# Designing a minibinder for an HP0495 family protein

The target is an HP0495 family protein from Desulfogranum, or possibly one domain of it. The site spans several strands, a helix and neighboring loops. The binder is a helical protein of 88 residues. Nothing here was measured: all structures and effects on binding are computed predictions.

Target sequence: MKKKTLNIPVEGCKPEISYPCLWQYKIIGTDRDSIIDAVMDLLPTTDHLLANSHTSSGGRYVSMNLELVVQSEEQRLSLYDQLVKNPVIKIVL

Starting binder: SLEEIAKKFVKQLKKSEDIFNDPKEAAEILGMEGPDKVTKYEAMKEAAILHLKSQFGEEEVKKWAGEDASSYDELGEKLLEKALKLMQ

Modelled complex:
Amino acid sequence: MKKKTLNIPVEGCKPEISYPCLWQYKIIGTDRDSIIDAVMDLLPTTDHLLANSHTSSGGRYVSMNLELVVQSEEQRLSLYDQLVKNPVIKIVL
Amino acid sequence: SLEEIAKKFVKQLKKSEDIFNDPKEAAEILGMEGPDKVTKYEAMKEAAILHLKSQFGEEEVKKWAGEDASSYDELGEKLLEKALKLMQ
Repeated sequence: MKKKTLNIPVEGCKPEISYPCLWQYKIIGTDRDSIIDAVMDLLPTTDHLLANSHTSSGGRYVSMNLELVVQSEEQRLSLYDQLVKNPVIKIVL
Repeated sequence: SLEEIAKKFVKQLKKSEDIFNDPKEAAEILGMEGPDKVTKYEAMKEAAILHLKSQFGEEEVKKWAGEDASSYDELGEKLLEKALKLMQ
């Protein structure tokens, strides 16, 4: 196998993603209902699936998987940015 | 660029310091195997790998890392180390 560069995509190459495509976001926070509300506010008319994933054993954190067909790179990145900026969401992966 | 990707990750790390201060819970919520044995650094490294996948897609990151788990670790470590330096 040819060794990949160790520079994480710093080379300025954009990923080649063909749209529309199915995309997943892992959303981590402390309150499931708040995450659901945030997603519904962002996607009031867009078909999506939002499902429970993991909860921490201490009960402090939950993760949810958001899945939808994204139509463009702009939509994909905009949704990521809006989720990340929401104070109810700790991490978007 | 690496700096731009790392800046996004830094923002997320700052919001989630409480999560990574409990490595077992971090490992659980990230879906890592053996959460009882996961260190804080390892959990943050896994989050860095997942961040790369969220930015470029799983298929593209797989092309960079190949099938070698240690190459995934190296990619995550590079992003994490860059992010930690930016947080200083």

Each mutant is built on, and compared with, the best design so far, called the working design.

## I29V/F56H

What do a shorter side chain in helix 2 and a histidine in helix 3 do? Predicted affinity is essentially unchanged, so neither swap is kept. Binder Val29 gives up contact with the target's His54 and Thr55 but touches its Ser56 and forms a backbone hydrogen bond to its Ser63. Binder His56 loses phenylalanine's contact with target Pro15. Small gains and losses may cancel.

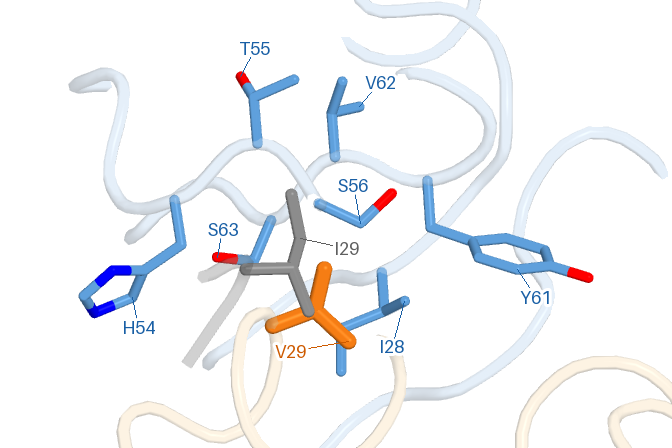
I29V beside target Ile28, Tyr61 and Ser63, with the old side chain gray, the new one orange and target residues blue. Only one of the repeated predictions is pictured each time, with dashes for its possible hydrogen bonds; only those that persist from model to model count as bonds in the text.

## A65S/L75V

How do a serine in helix 4 and a valine in helix 5 fare? The modelled interaction stays about as strong, and the starting design remains in place. Both original residues only graze the target. Binder Ser65 finds no lasting partner, while Val75 rests on target Ile8, so little is traded.

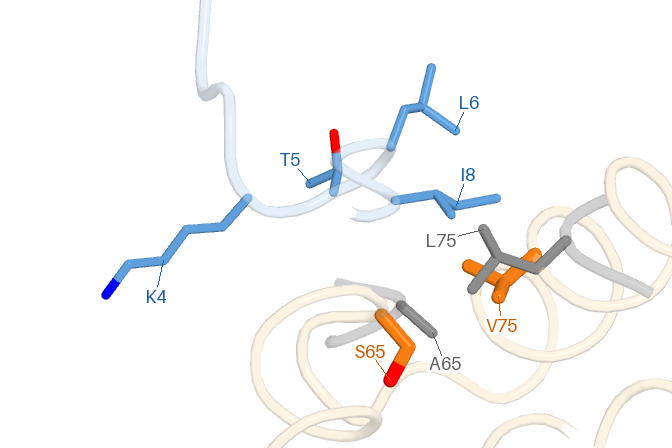
L75V and A65S with target Lys4, Thr5, Leu6 and Ile8.

## L52K/G57L

What if helix 3 takes a lysine and the following loop a leucine? Predicted affinity decreases, and the mutant is dropped. Binder Leu57 reaches the target's Ile17, Cys21 and Trp23, but Lys52 has no steady contact, and binder Trp64 leaves target Pro9. Glycine allows backbone angles that other residues resist, so replacing it may strain the loop.

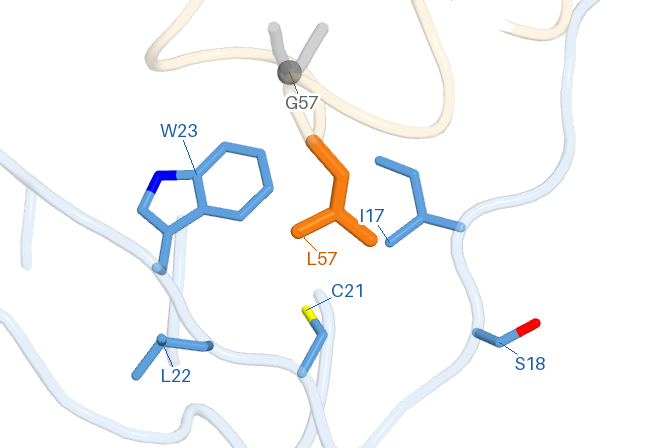
G57L with target Ile17, Cys21 and Trp23.

## E25P/A47V

Can helix 2 take a proline while helix 3 takes a valine? The pair is predicted to weaken binding and is set aside. Binder Glu25 hydrogen-bonds to target Ser56 and the backbone of target Gly58. Proline's side chain can do neither and keeps only the contact with target Tyr61, a plausible cost. Binder Val47 merely brushes the target's Ile91 and Leu93.

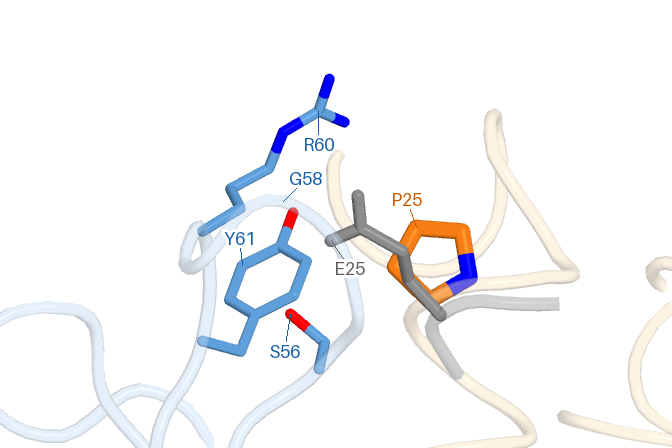
E25P with target Ser56, Gly58, Arg60 and Tyr61.

## H51F/F56Y

What comes of exchanging two rings in helix 3? Predicted affinity rises, and this mutant becomes the working design. Binder His51 hardly reaches target Leu93, whereas Phe51 settles against it, as does binder Ala47. Binder Tyr56 keeps target Pro15 and adds target Pro9. Nonpolar phenylalanine suits a leucine neighbor, and aromatic rings stack well on prolines, though neither swap can be credited alone.

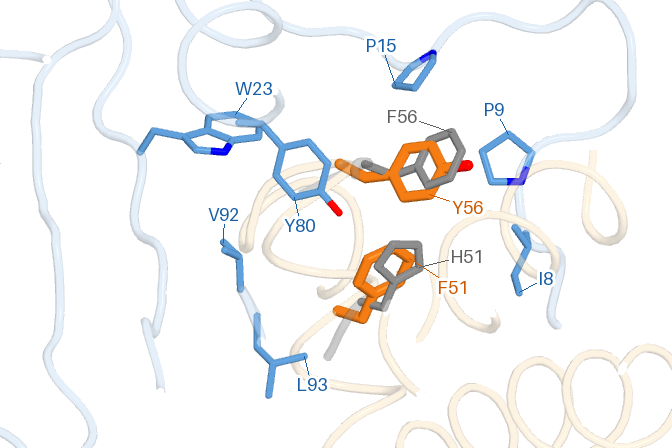
F56Y and H51F with target Pro9, Pro15, Tyr80 and Leu93.

## D18E/S71T

Does it matter if two polar side chains each gain a carbon? The modelled interaction gets weaker, so both swaps are discarded. Binder Asp18 makes a hydrogen bond to target Tyr61 and a salt bridge with target Lys90. Glu18 has the same charge but makes neither, suggesting that length matters. Binder Thr71 gains contact with target Leu6, apparently too little to compensate.

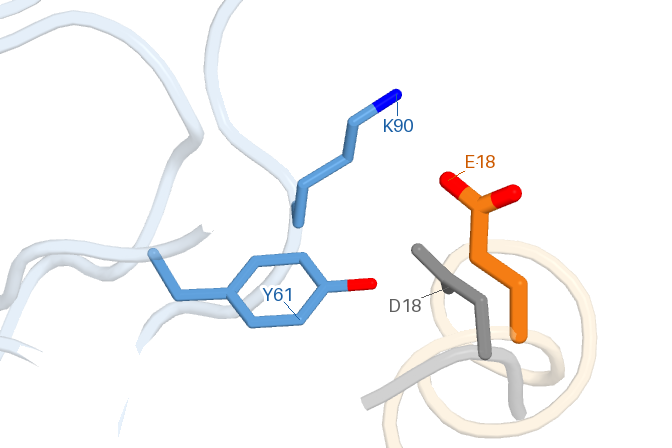
D18E with target Tyr61 and Lys90.

## K53L/Q55N

What about a leucine and a shorter amide in helix 3? Predicted affinity falls sharply, and the working design stands. Binder Leu53, like the lysine, only skims target Trp23. Binder Asn55 keeps glutamine's contacts with the target's Arg76 and Tyr80, even adding a hydrogen bond to the latter. However, binder Ala47 and Phe51 both lose target Leu93, so the helix may sit differently.

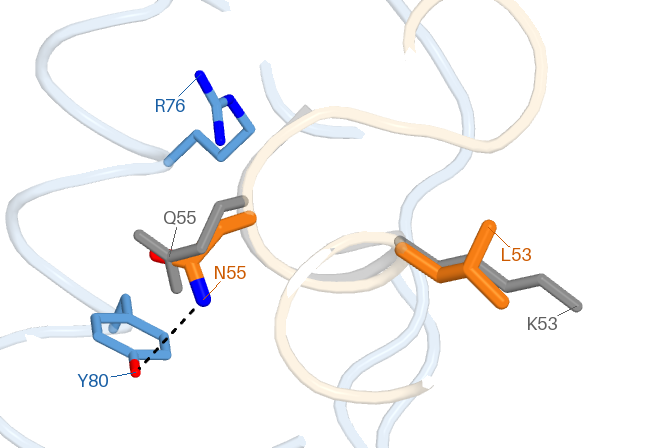
Q55N and K53L with target Arg76 and Tyr80.

## G57Q/L75F

How does the binder respond to a glutamine in the loop after helix 3 and a ring in helix 5? It is expected to be a much weaker binder, and neither swap stays. Binder Leu75 lies against target Ile8, but neither Phe75 nor Gln57 holds a steady contact. The ring may be too bulky where valine was tolerated, and the loop may again miss its glycine.

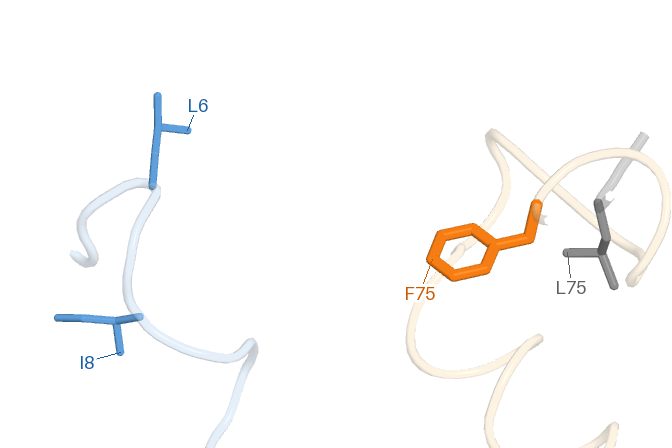
L75F with target Leu6 and Ile8.

## F51I/K78F

What happens when helix 3 loses a ring and helix 5 gains one? Predicted affinity decreases steeply, and the pair is rejected. Binder Ile51 still touches target Leu93, but binder Ala47 no longer does. Binder Phe78 trades lysine's hydrogen bond to the backbone of target Leu6 for nonpolar contact with the target's Leu6 and Ile8. Either loss could contribute.

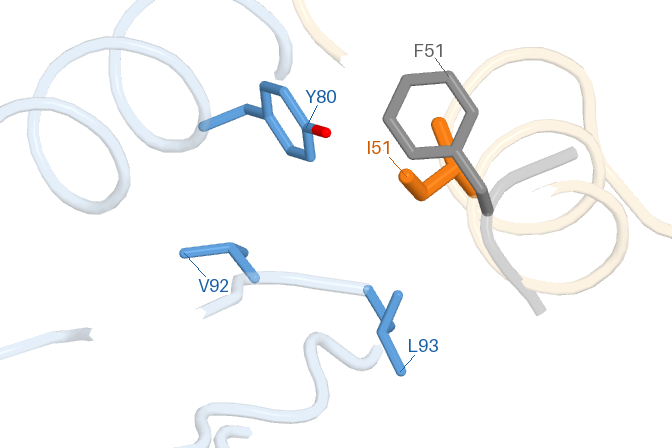
F51I with target Tyr80, Val92 and Leu93.

## K24I/A47G

What is the effect of an isoleucine in helix 2 and a glycine in helix 3? These swaps are predicted to weaken binding and are not kept. Binder position 24 has little contact with either side chain. Gly47 lacks the methyl group that alanine places on target Leu93, and glycine also tends to loosen helices, so it is the likelier cause.

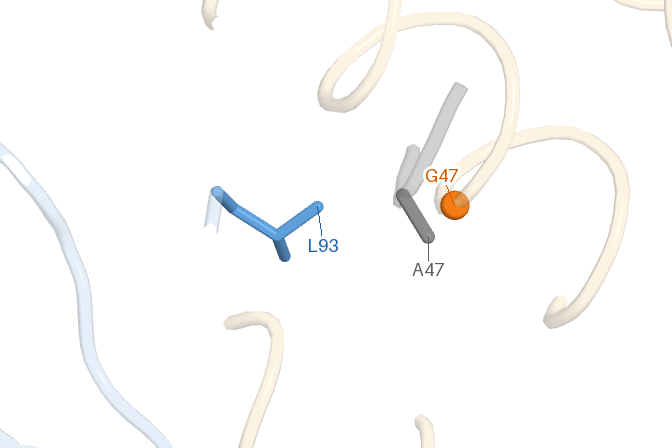
A47G with target Leu93.

## I19Y/A47L

How do larger side chains in helices 1 and 3 fare? The modelled interaction gets far weaker, leaving the working design as it is. Binder Tyr19 and Leu47 both reach target Ile91, but position 19 loses target Lys90. Binder Asp18 also loses its bonds to the target's Tyr61 and Lys90, and binder Lys15 its backbone bond to that lysine. The added bulk may push these polar partners apart.

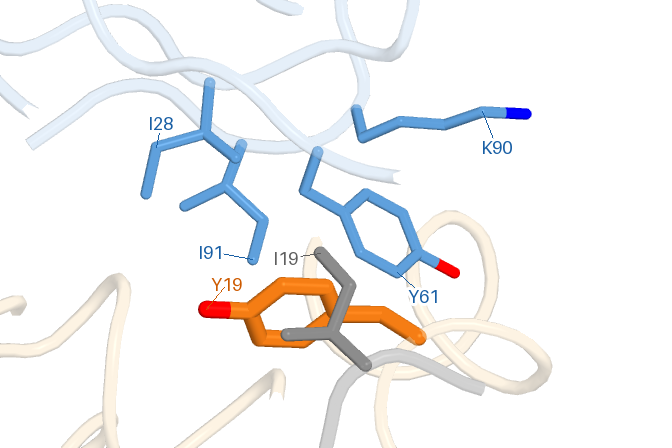
I19Y with target Ile28, Tyr61, Lys90 and Ile91.

## Y56F/K63L

What if position 56 returns to phenylalanine while helix 4 gains a leucine? Predicted affinity falls, so Tyr56 and Lys63 remain. Binder Phe56 slips away from the target's Pro9 and Pro15, and position 63 has no stable contact either way. Tyrosine may seat the ring better, although the leucine could act indirectly.

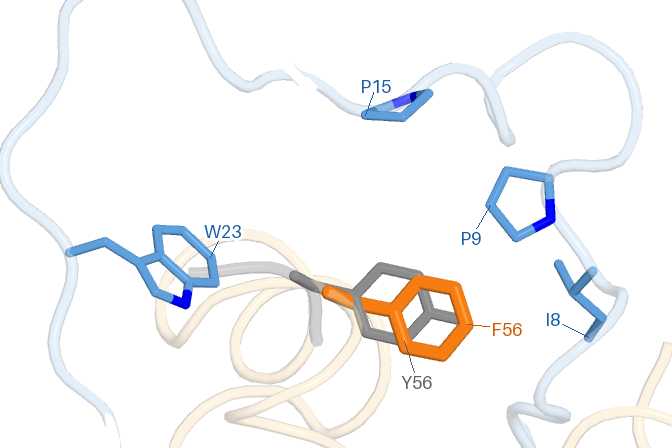
Y56F with target Ile8, Pro9, Pro15 and Trp23.

## S16A/I29V

What does valine at position 29 do when paired with an alanine in helix 1? Predicted affinity increases, and both swaps join the working design. Binder Ala16 touches target Ile91, as serine does. Binder Val29 touches fewer residues than isoleucine but keeps the target's Ile28, Tyr61 and backbone bond to Ser63. Alanine favors helices and suits a nonpolar neighbor, which may help, but its effect is not isolated.

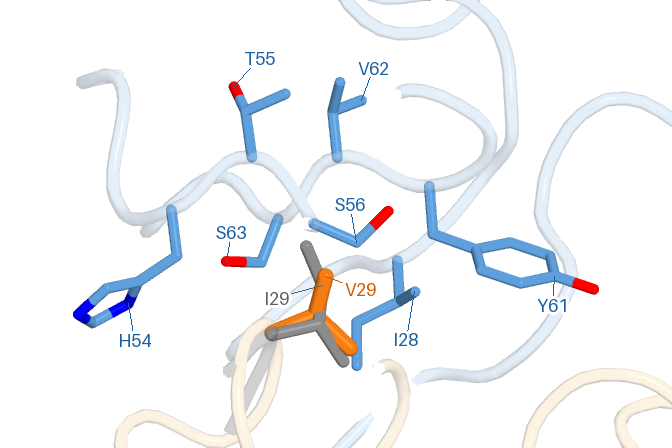
I29V with target Ile28, Ser56, Tyr61, Val62 and Ser63.

## E25D/S71P

What follows from a shorter acid in helix 2 and a proline in helix 5? Predicted affinity falls a long way, and the mutant is dropped. Binder Asp25 loses glutamate's hydrogen bonds to the target's Ser56 and Gly58 and its salt bridge with target Arg60, probably for lack of reach. Binder Pro71 loses serine's contact with target Leu6 and may disturb its helix.

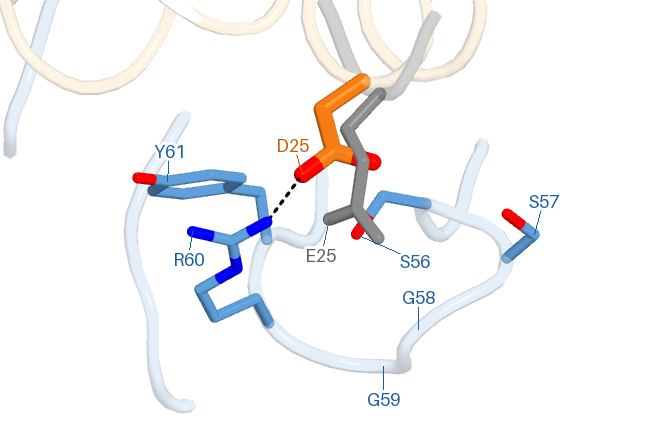
E25D with target Ser56, Gly58, Arg60 and Tyr61.

## S54Q/W64M

How do a glutamine in helix 3 and a methionine in helix 4 compare? Predicted affinity holds about level, and neither is adopted. Binder Gln54 keeps serine's contacts with the target's Trp23, Tyr25 and Leu93 and adds a backbone hydrogen bond to target Arg76. Binder Met64 loses tryptophan's contact with target Pro9, perhaps offsetting that gain.

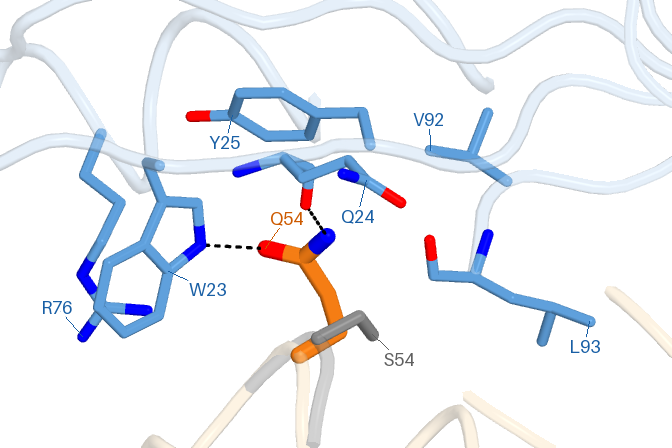
S54Q with target Trp23, Tyr25, Arg76 and Leu93.

## L2F/S71L

What do bigger nonpolar residues in helices 1 and 5 bring? The mutant is expected to be a weaker binder and is not kept. Binder Phe2 meets target Ile8 more fully than leucine does, while Leu71 only grazes target Leu6, which serine contacts steadily. These small changes do not clearly explain the result.

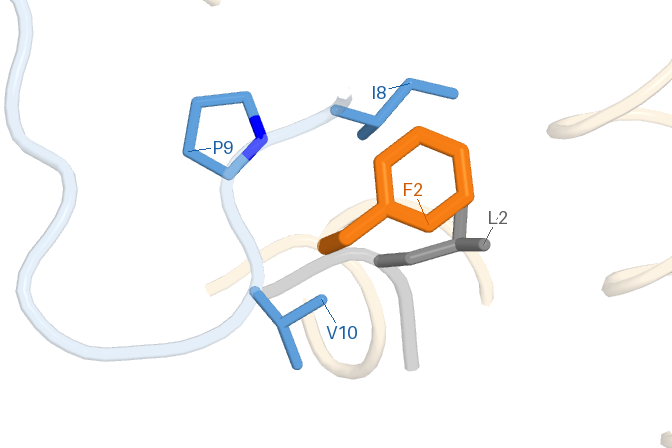
L2F with target Ile8, Pro9 and Val10.

## What this target wants from a binder

The best design overall carries S16A/I29V/H51F/F56Y. It is predicted to bind more strongly than the starting design, with a confidently modelled interface.

Final binder: SLEEIAKKFVKQLKKAEDIFNDPKEAAEVLGMEGPDKVTKYEAMKEAAILFLKSQYGEEEVKKWAGEDASSYDELGEKLLEKALKLMQ

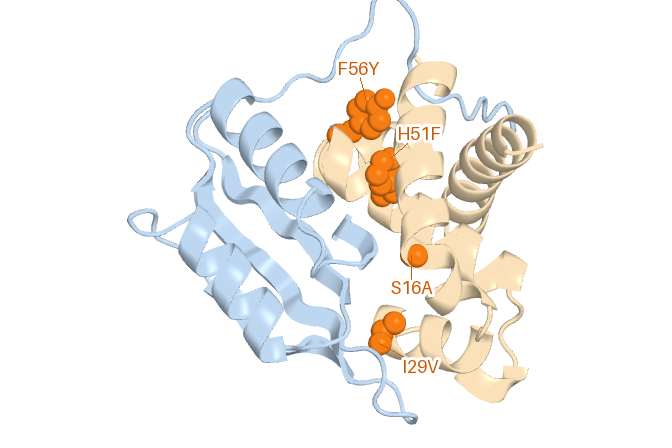
The final complex, with the target pale blue, the binder pale orange and side chains that differ from the start as orange spheres.

The predictions favor a nonpolar core: binder Ala47, Leu50 and Phe51 around target Leu93, and binder Ala16 and Phe20 on target Ile91. Compact branched residues suit binder positions 19 and 29, beside target Tyr61, and tyrosine is preferred at binder position 56, by target Pro15.

They also favor acids of the right length, with binder Asp18 reaching the target's Tyr61 and Lys90, and binder Glu25 its Ser56, Gly58 and Arg60. Binder Gln12, Lys15, Glu28 and Lys78 supply further hydrogen bonds to the target's backbone.

The models disfavor resizing those acids, replacing binder Ala47, Gly57 or Ser71, and putting large rings at binder positions 19, 75 or 78. Because the swaps come in pairs, these are patterns rather than proven single effects. A new contact often fails to raise predicted affinity when established ones are lost.